# Designing a minibinder for an XRE family transcriptional regulator

How can a small protein hold on to a surface that mixes positive charges, hydroxyl groups, exposed backbone and small nonpolar patches? Polar groups give up contact with water when a binder covers them, and the interface has to repay that cost. This is the problem posed by a site on the target, an XRE family transcriptional regulator from Paracoccaceae.

Target sequence: MENEWPLILGTAYADHIGKSLYTVAARVGVHSRFFERLAGSSGCRVDTYNAVMGWFDENWPADLAWPEAVPRPSTRAPKRKRRAA

Starting binder, 94 residues: LRRRWRRLIRFLRRQGERAIAAALAAIEPLLPYLPPDFAEDLEENAEHIEQGDLDAEDFLGYVAFKSRRYFANSPNARRRAQFRRFERAYRAAQ

Co-folded model of the target and the binder:
């Protein structure tokens, strides 16, 4: 588990949709400071990490390339109900 | 949290976001029963909305997602009923 990977994904997603990291945190369903804490080298729980990576995998924009440095989780992970966004 | 919440509702009504404001008003009676860490996060996000750094629609979705864990299956019938009222207002804001 690498803190860097959710931050790379969150930053790319935010830039692509033209919104703040606060918006990305709200869409993913994590607290507003989640990405800020990762940038400050704070860790996160494994279950949170997996949920965030899974959310990005399932909700990654079709017209945005997944960053090569970041391992992509299995696309057969259990589907989550779509949250409002 | 309640004072900040009412301020946010007034702000959104002034911005013409009436359906979102109505949904936030519908969950207001449940706010005292939220865990302190979630209540604090909601206060921070309310500030981000007023500063233009978070869209109200995305915030409402976050509130709906997180609050379901506490109220959809609450043993308290009054809280369950209030949460269903919130869900109706939330769907109307979609």
């Amino acid at each position: 588990m690498e803190n860097e990977w959710p931050l790379i994904l969150g930053t790319a997603y935010a830039d692509h949709i033209g919104k703040s990291l606060y918006t990305v945190a709200a869409r993913v369903g994590v607290h507003s400071r989640f990405f800020e804490r990762l940038a400050g080298s704070s860790g996160c729980r494994v279950d949170t990490y997996n949920a965030v990576m899974g959310w990005f995998d399932e909700n990654w924009p079709a017209d945005l390339a997944w960053p090569e440095a970041v391992p992509r989780p299995s696309t057969r992970a259990p589907k989550r109900k779509r949250r409002a966004a | 949290l309640r004072r900040r919440w009412r301020r946010l509702i007034r702000f959104l009504r002034r911005q013409g976001e009436r359906a979102i404001a109505a949904a936030l008003a519908a969950i207001e009676p449940l706010l005292p029963y939220l865990p302190p860490d979630f209540a604090e996060d909601l206060e921070e996000n309310a500030e981000h909305i007023e500063q233009g750094d978070l869209d109200a629609e995305d915030f409402l979705g976050y509130v709906a997602f997180k609050s379901r864990r506490y109220f959809a299956n609450s043993p308290n019938a009054r809280r369950r009923a209030q949460f269903r009222r919130f869900e109706r207002a939330y769907r109307a804001a979609q």

All structures and binding changes here are computed predictions, not measurements. Each design makes one mutation in the binder, starting from the best design so far.

## 1. N45M

The binder's N45, in helix 3, only grazes target S32. In what direction, if any, would N45M move predicted binding?

Result: Downward, and N45 stays. Methionine rests against target A26 and S32, but binder E44 loses its hydrogen bond to S32. The longer, nonpolar side chain may disturb this polar neighborhood more than its added contact is worth.

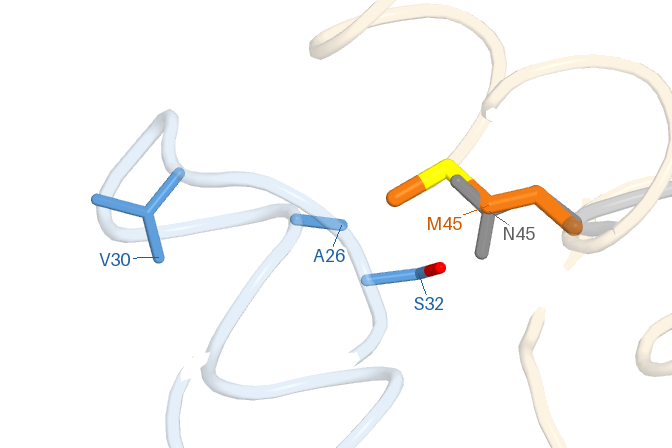
N45M, with the old side chain in gray, the new one in orange, and target A26, V30 and S32 in blue. The close-ups each come from a single predicted structure, whose polar contacts are dashed; only those that persist from model to model count as bonds in the text.

## 2. D41N

In helix 3, binder D41 lies against target H31 and hydrogen-bonds to the side chain and backbone of S32. Is predicted binding diminished in the D41N variant?

Result: Yes, diminished, so the mutation is dropped. Asparagine keeps those contacts and even adds a hydrogen bond to target H31. Since it is nearly the same shape as aspartate, the likely cost is the loss of negative charge near target H31 and R33.

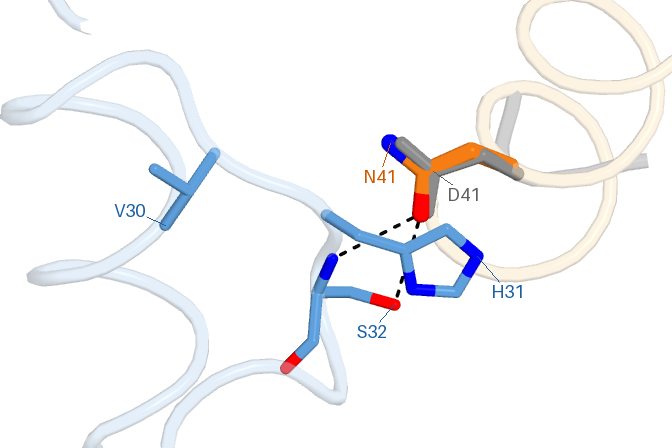
D41N with target V30, H31 and S32.

## 3. E44K

Binder E44, also in helix 3, forms a hydrogen bond with target S32 and a salt bridge with R33. Does E44K weaken or strengthen the modelled grip on the target?

Result: It weakens the modelled grip greatly, and E44 stays. Lysine loses both interactions and only brushes target S32. Reversing the charge probably turns attraction to target R33 into repulsion.

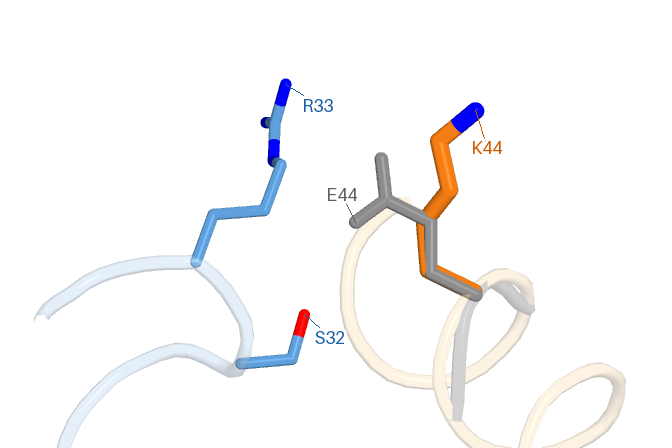
E44K with target S32 and R33.

## 4. F65M

The ring of binder F65, in helix 4, sits against target G29. Which way, if at all, would F65M shift computed binding?

Result: Neither way; it stays about level, and F65 is retained. Methionine touches target G29 as well, which suggests that this contact does not require an aromatic ring.

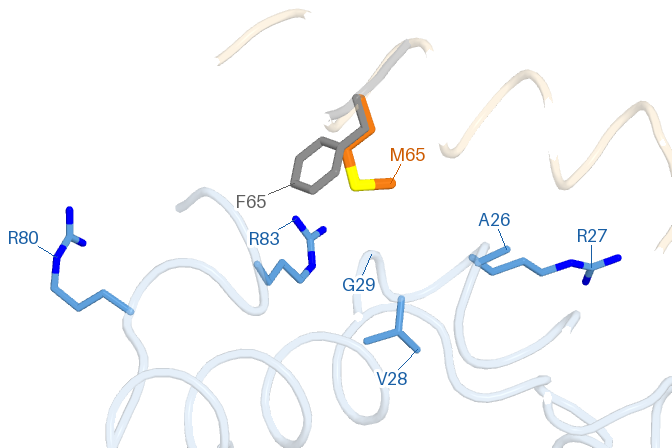
F65M with target G29 and nearby residues, including A26, R27 and V28.

## 5. D58E

Binder D58, in helix 4, nestles against target T23 and R27 and forms a salt bridge with the latter. Does D58E diminish predicted binding?

Result: Yes, sharply, so D58 stays. Glutamate keeps the same partners, while binder E44 loses its hydrogen bond to target S32. The charge is unchanged, so the extra methylene group may be straining a fit that suits the shorter acid.

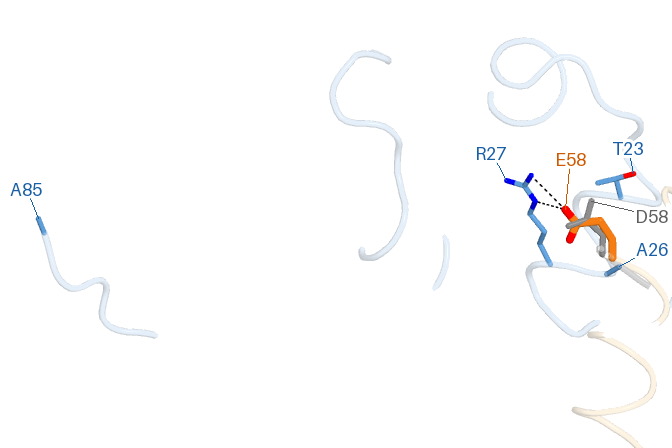
D58E with target T23, A26, R27 and A85.

## 6. E57A

Binder E57, in helix 4, makes no lasting contact with the target. Is E57A expected to loosen or tighten the binder's hold?

Result: The predicted hold tightens, and E57A is carried forward. Alanine makes no lasting contact either, but the backbone of binder D55 gains a hydrogen bond to target T23. The benefit seems indirect: alanine favors helices and removes a charge from an acidic stretch, either of which could help the adjoining loop settle.

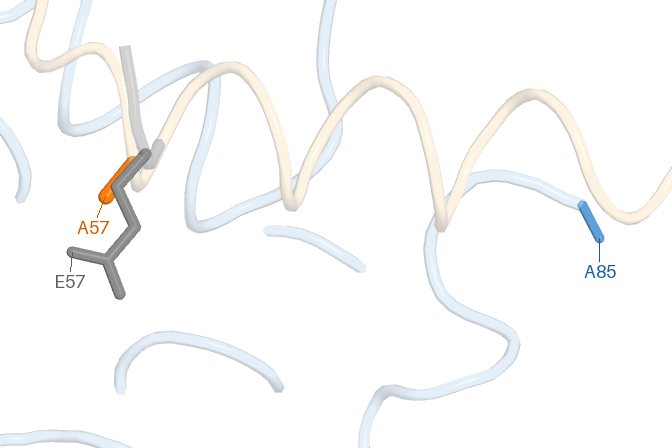
E57A with target A85.

## 7. H48R

In helix 3, binder H48 leans on target Y22. In what direction, if any, would H48R move modelled binding?

Result: Upward, and H48R joins E57A in the best design so far. Arginine keeps the contact with target Y22 and hydrogen-bonds to S32, while binder E44 loses its own bond to that serine. Arginine's reach and hydrogen-bonding ability apparently outweigh both this loss and the closeness of another positive charge, target R33.

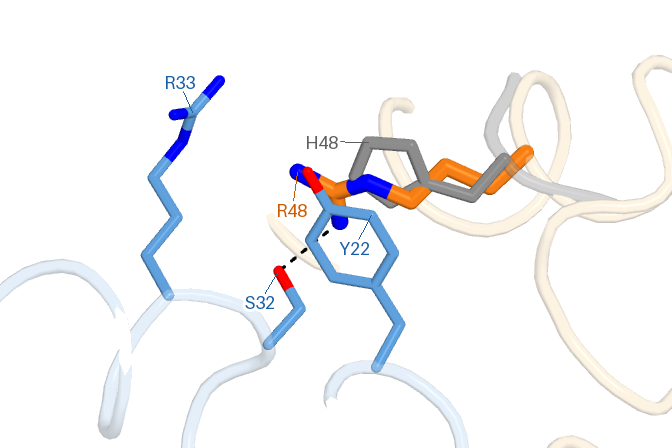
H48R with target Y22, S32 and R33.

## 8. Y62R

Binder Y62, in helix 4, covers target A26, G29 and V30. Is computed binding diminished in the Y62R variant?

Result: Yes, severely, and Y62 stays. The prediction gives no reliable arrangement for the complex, so new contacts cannot be assigned. A flexible, charged side chain is plausibly a poor substitute for a broad ring on this small nonpolar patch.

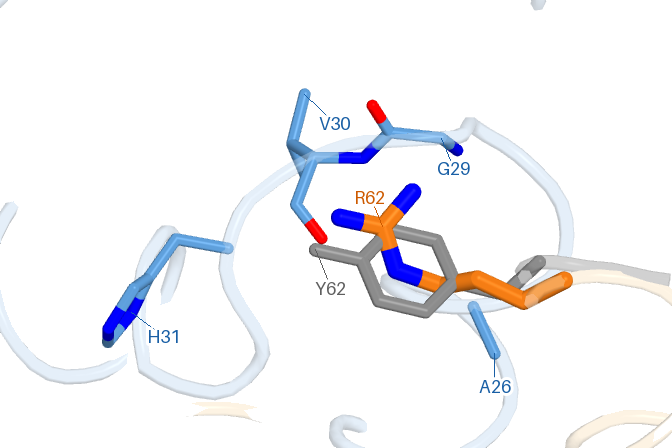
Y62R with target A26, G29, V30 and H31.

## 9. D53E

Binder D53, in the loop between helices 3 and 4, hydrogen-bonds through its backbone to target S20. Does D53E weaken or strengthen the predicted grip?

Result: Neither; it is essentially unchanged, and D53 is retained. Glutamate makes the same bond. Because that bond uses the main chain, side-chain length probably matters little to it.

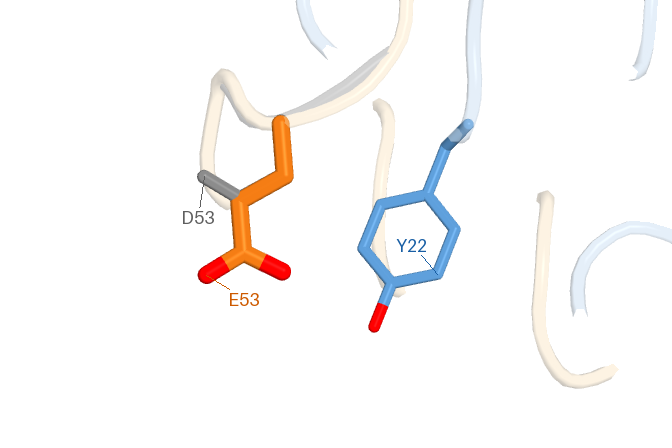
D53E with target Y22.

## 10. D55S

In the same loop, binder D55 touches target K19 and forms a salt bridge with it, while its backbone hydrogen-bonds to target T23. Which way, if at all, would D55S move predicted binding?

Result: Downward, so D55 stays. Serine preserves the backbone bond but no longer engages target K19. Losing that charge pair is the likely cause.

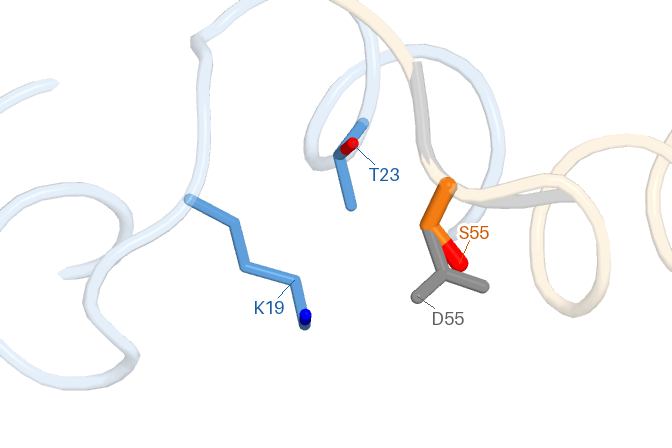
D55S with target K19 and T23.

## 11. D41R

Back in helix 3, binder D41 still contacts target H31 and hydrogen-bonds to the side chain and backbone of S32. Is modelled binding reduced by D41R?

Result: Yes, greatly, and the mutation is dropped. The binder can no longer be placed on the target with confidence, leaving no trustworthy contacts to inspect. Taken with D41N, this suggests that removing the negative charge is costly, and that a bulky positive group near target R33 is costlier still.

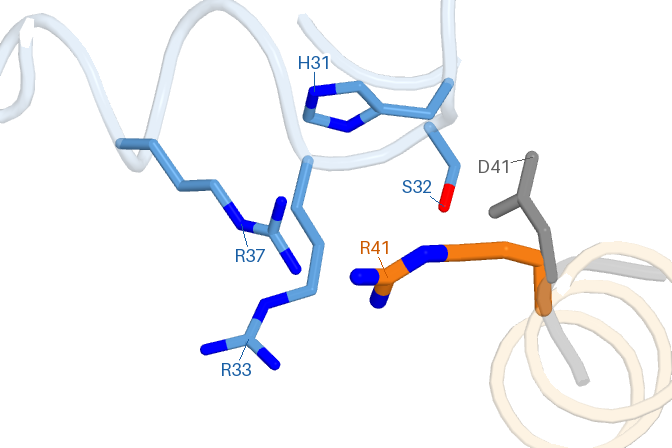
D41R with target H31, S32, R33 and R37.

## 12. Y62N

From helix 4, the ring of binder Y62 spans target A26, G29 and V30. Would Y62N weaken or strengthen the computed hold on the target?

Result: It weakens the computed hold, so Y62 stays. Asparagine touches target A26 and hydrogen-bonds to its backbone, but loses G29 and V30. Binder F65 also slips off target G29. As with arginine, a polar replacement seems unable to supply the ring's coverage.

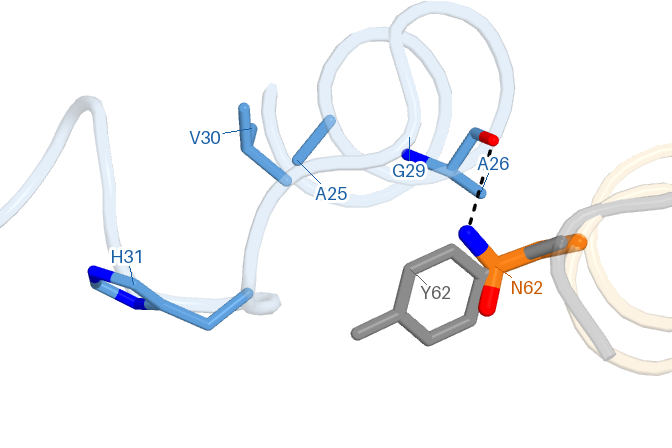
Y62N with target A25, A26, G29, V30 and H31.

## 13. D41E

Binder D41 sits in helix 3 against target H31, hydrogen-bonded to the hydroxyl and backbone of S32. In what direction, if any, would D41E move predicted binding?

Result: Upward, and D41E is carried forward with E57A and H48R. Glutamate keeps the contact with target H31 and the bond to the S32 backbone, but loses the bond to the hydroxyl. The contacts alone do not explain the gain. Unlike asparagine and arginine, glutamate preserves the negative charge, and its length may position that charge better.

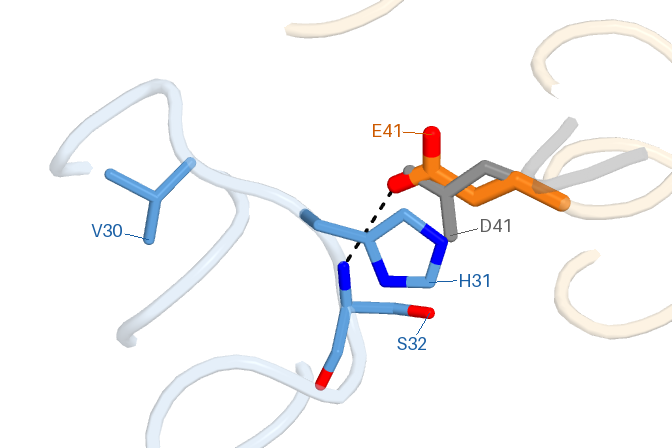
D41E with target V30, H31 and S32.

## 14. N45T

Binder N45, in helix 3, makes only glancing contact with target S32. Is predicted binding diminished in the N45T variant?

Result: Yes, by a large margin, and N45 stays. Threonine presses against target S32 and hydrogen-bonds to it. Target Y22 also gains a hydrogen bond from binder R48 and contact with binder D53. These gains do not account for the decline. Threonine's branched side chain is less suited to helices, but helix-friendly methionine also fares worse than asparagine, so crowding near target S32 may be a shared problem.

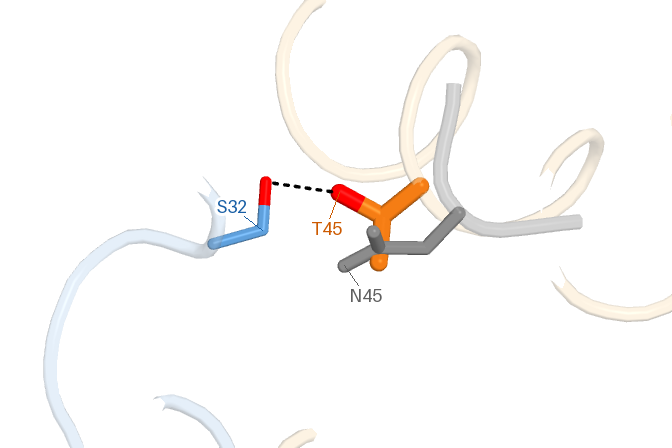
N45T with target S32.

## 15. D58E

In helix 4, binder D58 still touches target T23 and forms its salt bridge with R27. With D41E, H48R and E57A now present, does D58E weaken or strengthen the modelled grip?

Result: It weakens the modelled grip, and D58 stays. Glutamate again keeps the local contacts, while binder D55 loses its close fit against target K19, though not the salt bridge. A decline in both backgrounds supports the inference that this position needs a particular length of side chain.

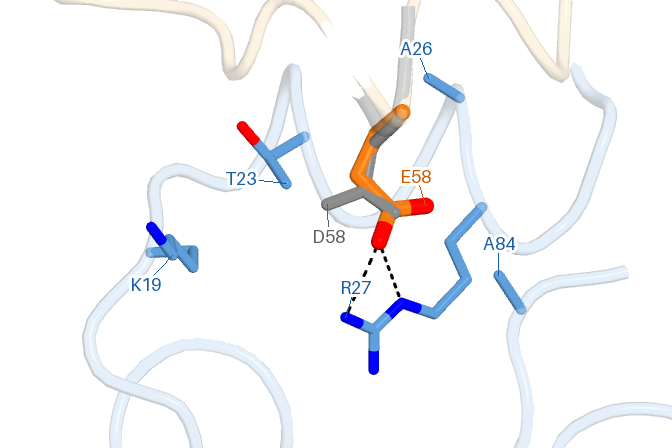
D58E with target K19, T23, A26, R27 and A84.

## 16. F65N

Binder F65 reaches from helix 4 to target G29. Which way, if at all, would F65N shift computed binding?

Result: It stays roughly where it is, and F65 is retained. Asparagine has no persistent contact with the target, which suggests that the ring's contact with G29 contributes little.

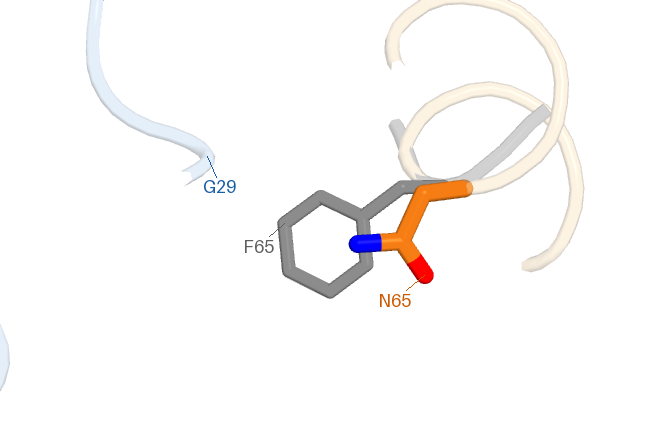
F65N with target G29.

## 17. F65H

Binder F65, in helix 4, again starts out resting on target G29. Does F65H diminish predicted binding?

Result: No, it is about the same, and F65 is retained. Histidine does not maintain contact with the target. Similar outcomes for methionine, asparagine and histidine point to a tolerant position at the edge of the interface.

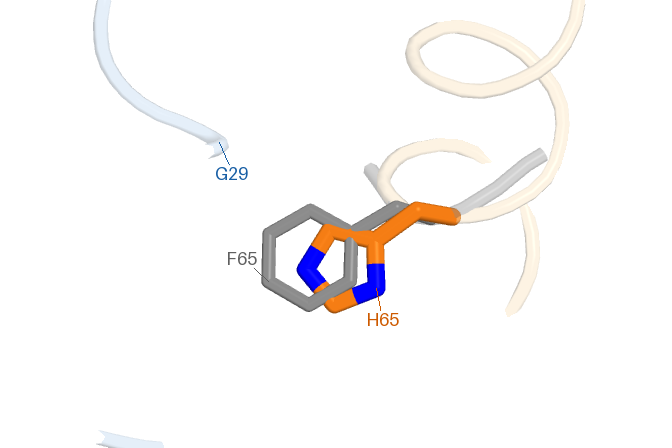
F65H with target G29.

## The best design overall

The best design is design 13, which combines D41E, H48R and E57A. It is predicted to bind far better than the starting binder, and its interface is modelled with confidence.

Final sequence: LRRRWRRLIRFLRRQGERAIAAALAAIEPLLPYLPPDFAEELEENAERIEQGDLDAADFLGYVAFKSRRYFANSPNARRRAQFRRFERAYRAAQ

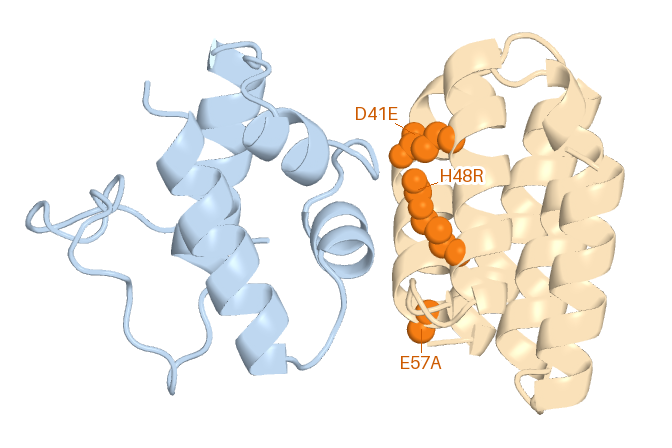
The final complex, with the target in pale blue, the binder in pale orange, and the side chains changed by D41E, H48R and E57A as orange spheres.

## What this target wants from a binder

The predictions favor well-placed acids along this positively charged site. On the binder, these are glutamate at 41 beside target H31 and S32, glutamate at 44 facing target R33, aspartate at 55 facing target K19, and aspartate at 58 facing target R27. Length matters as well as charge: the longer acid is preferred at 41 and the shorter at 58.

They also favor tyrosine at binder position 62, covering target A26, G29 and V30, and arginine at 48, reaching target Y22 and S32. Alanine is preferred to glutamate at binder position 57, apparently for an indirect effect. Binder L54 rests on target Y22 and T23, but its importance is untested. Binder positions 53 and 65 tolerate the replacements tried.

The predictions argue against removing the binder's negative charge at 41 or 55, reversing it at 41 or 44, trading the ring at 62 for arginine or asparagine, and replacing N45 with methionine or threonine. Added contacts alone are a poor guide, since D41N and N45T both gain hydrogen bonds and are still predicted to bind less well.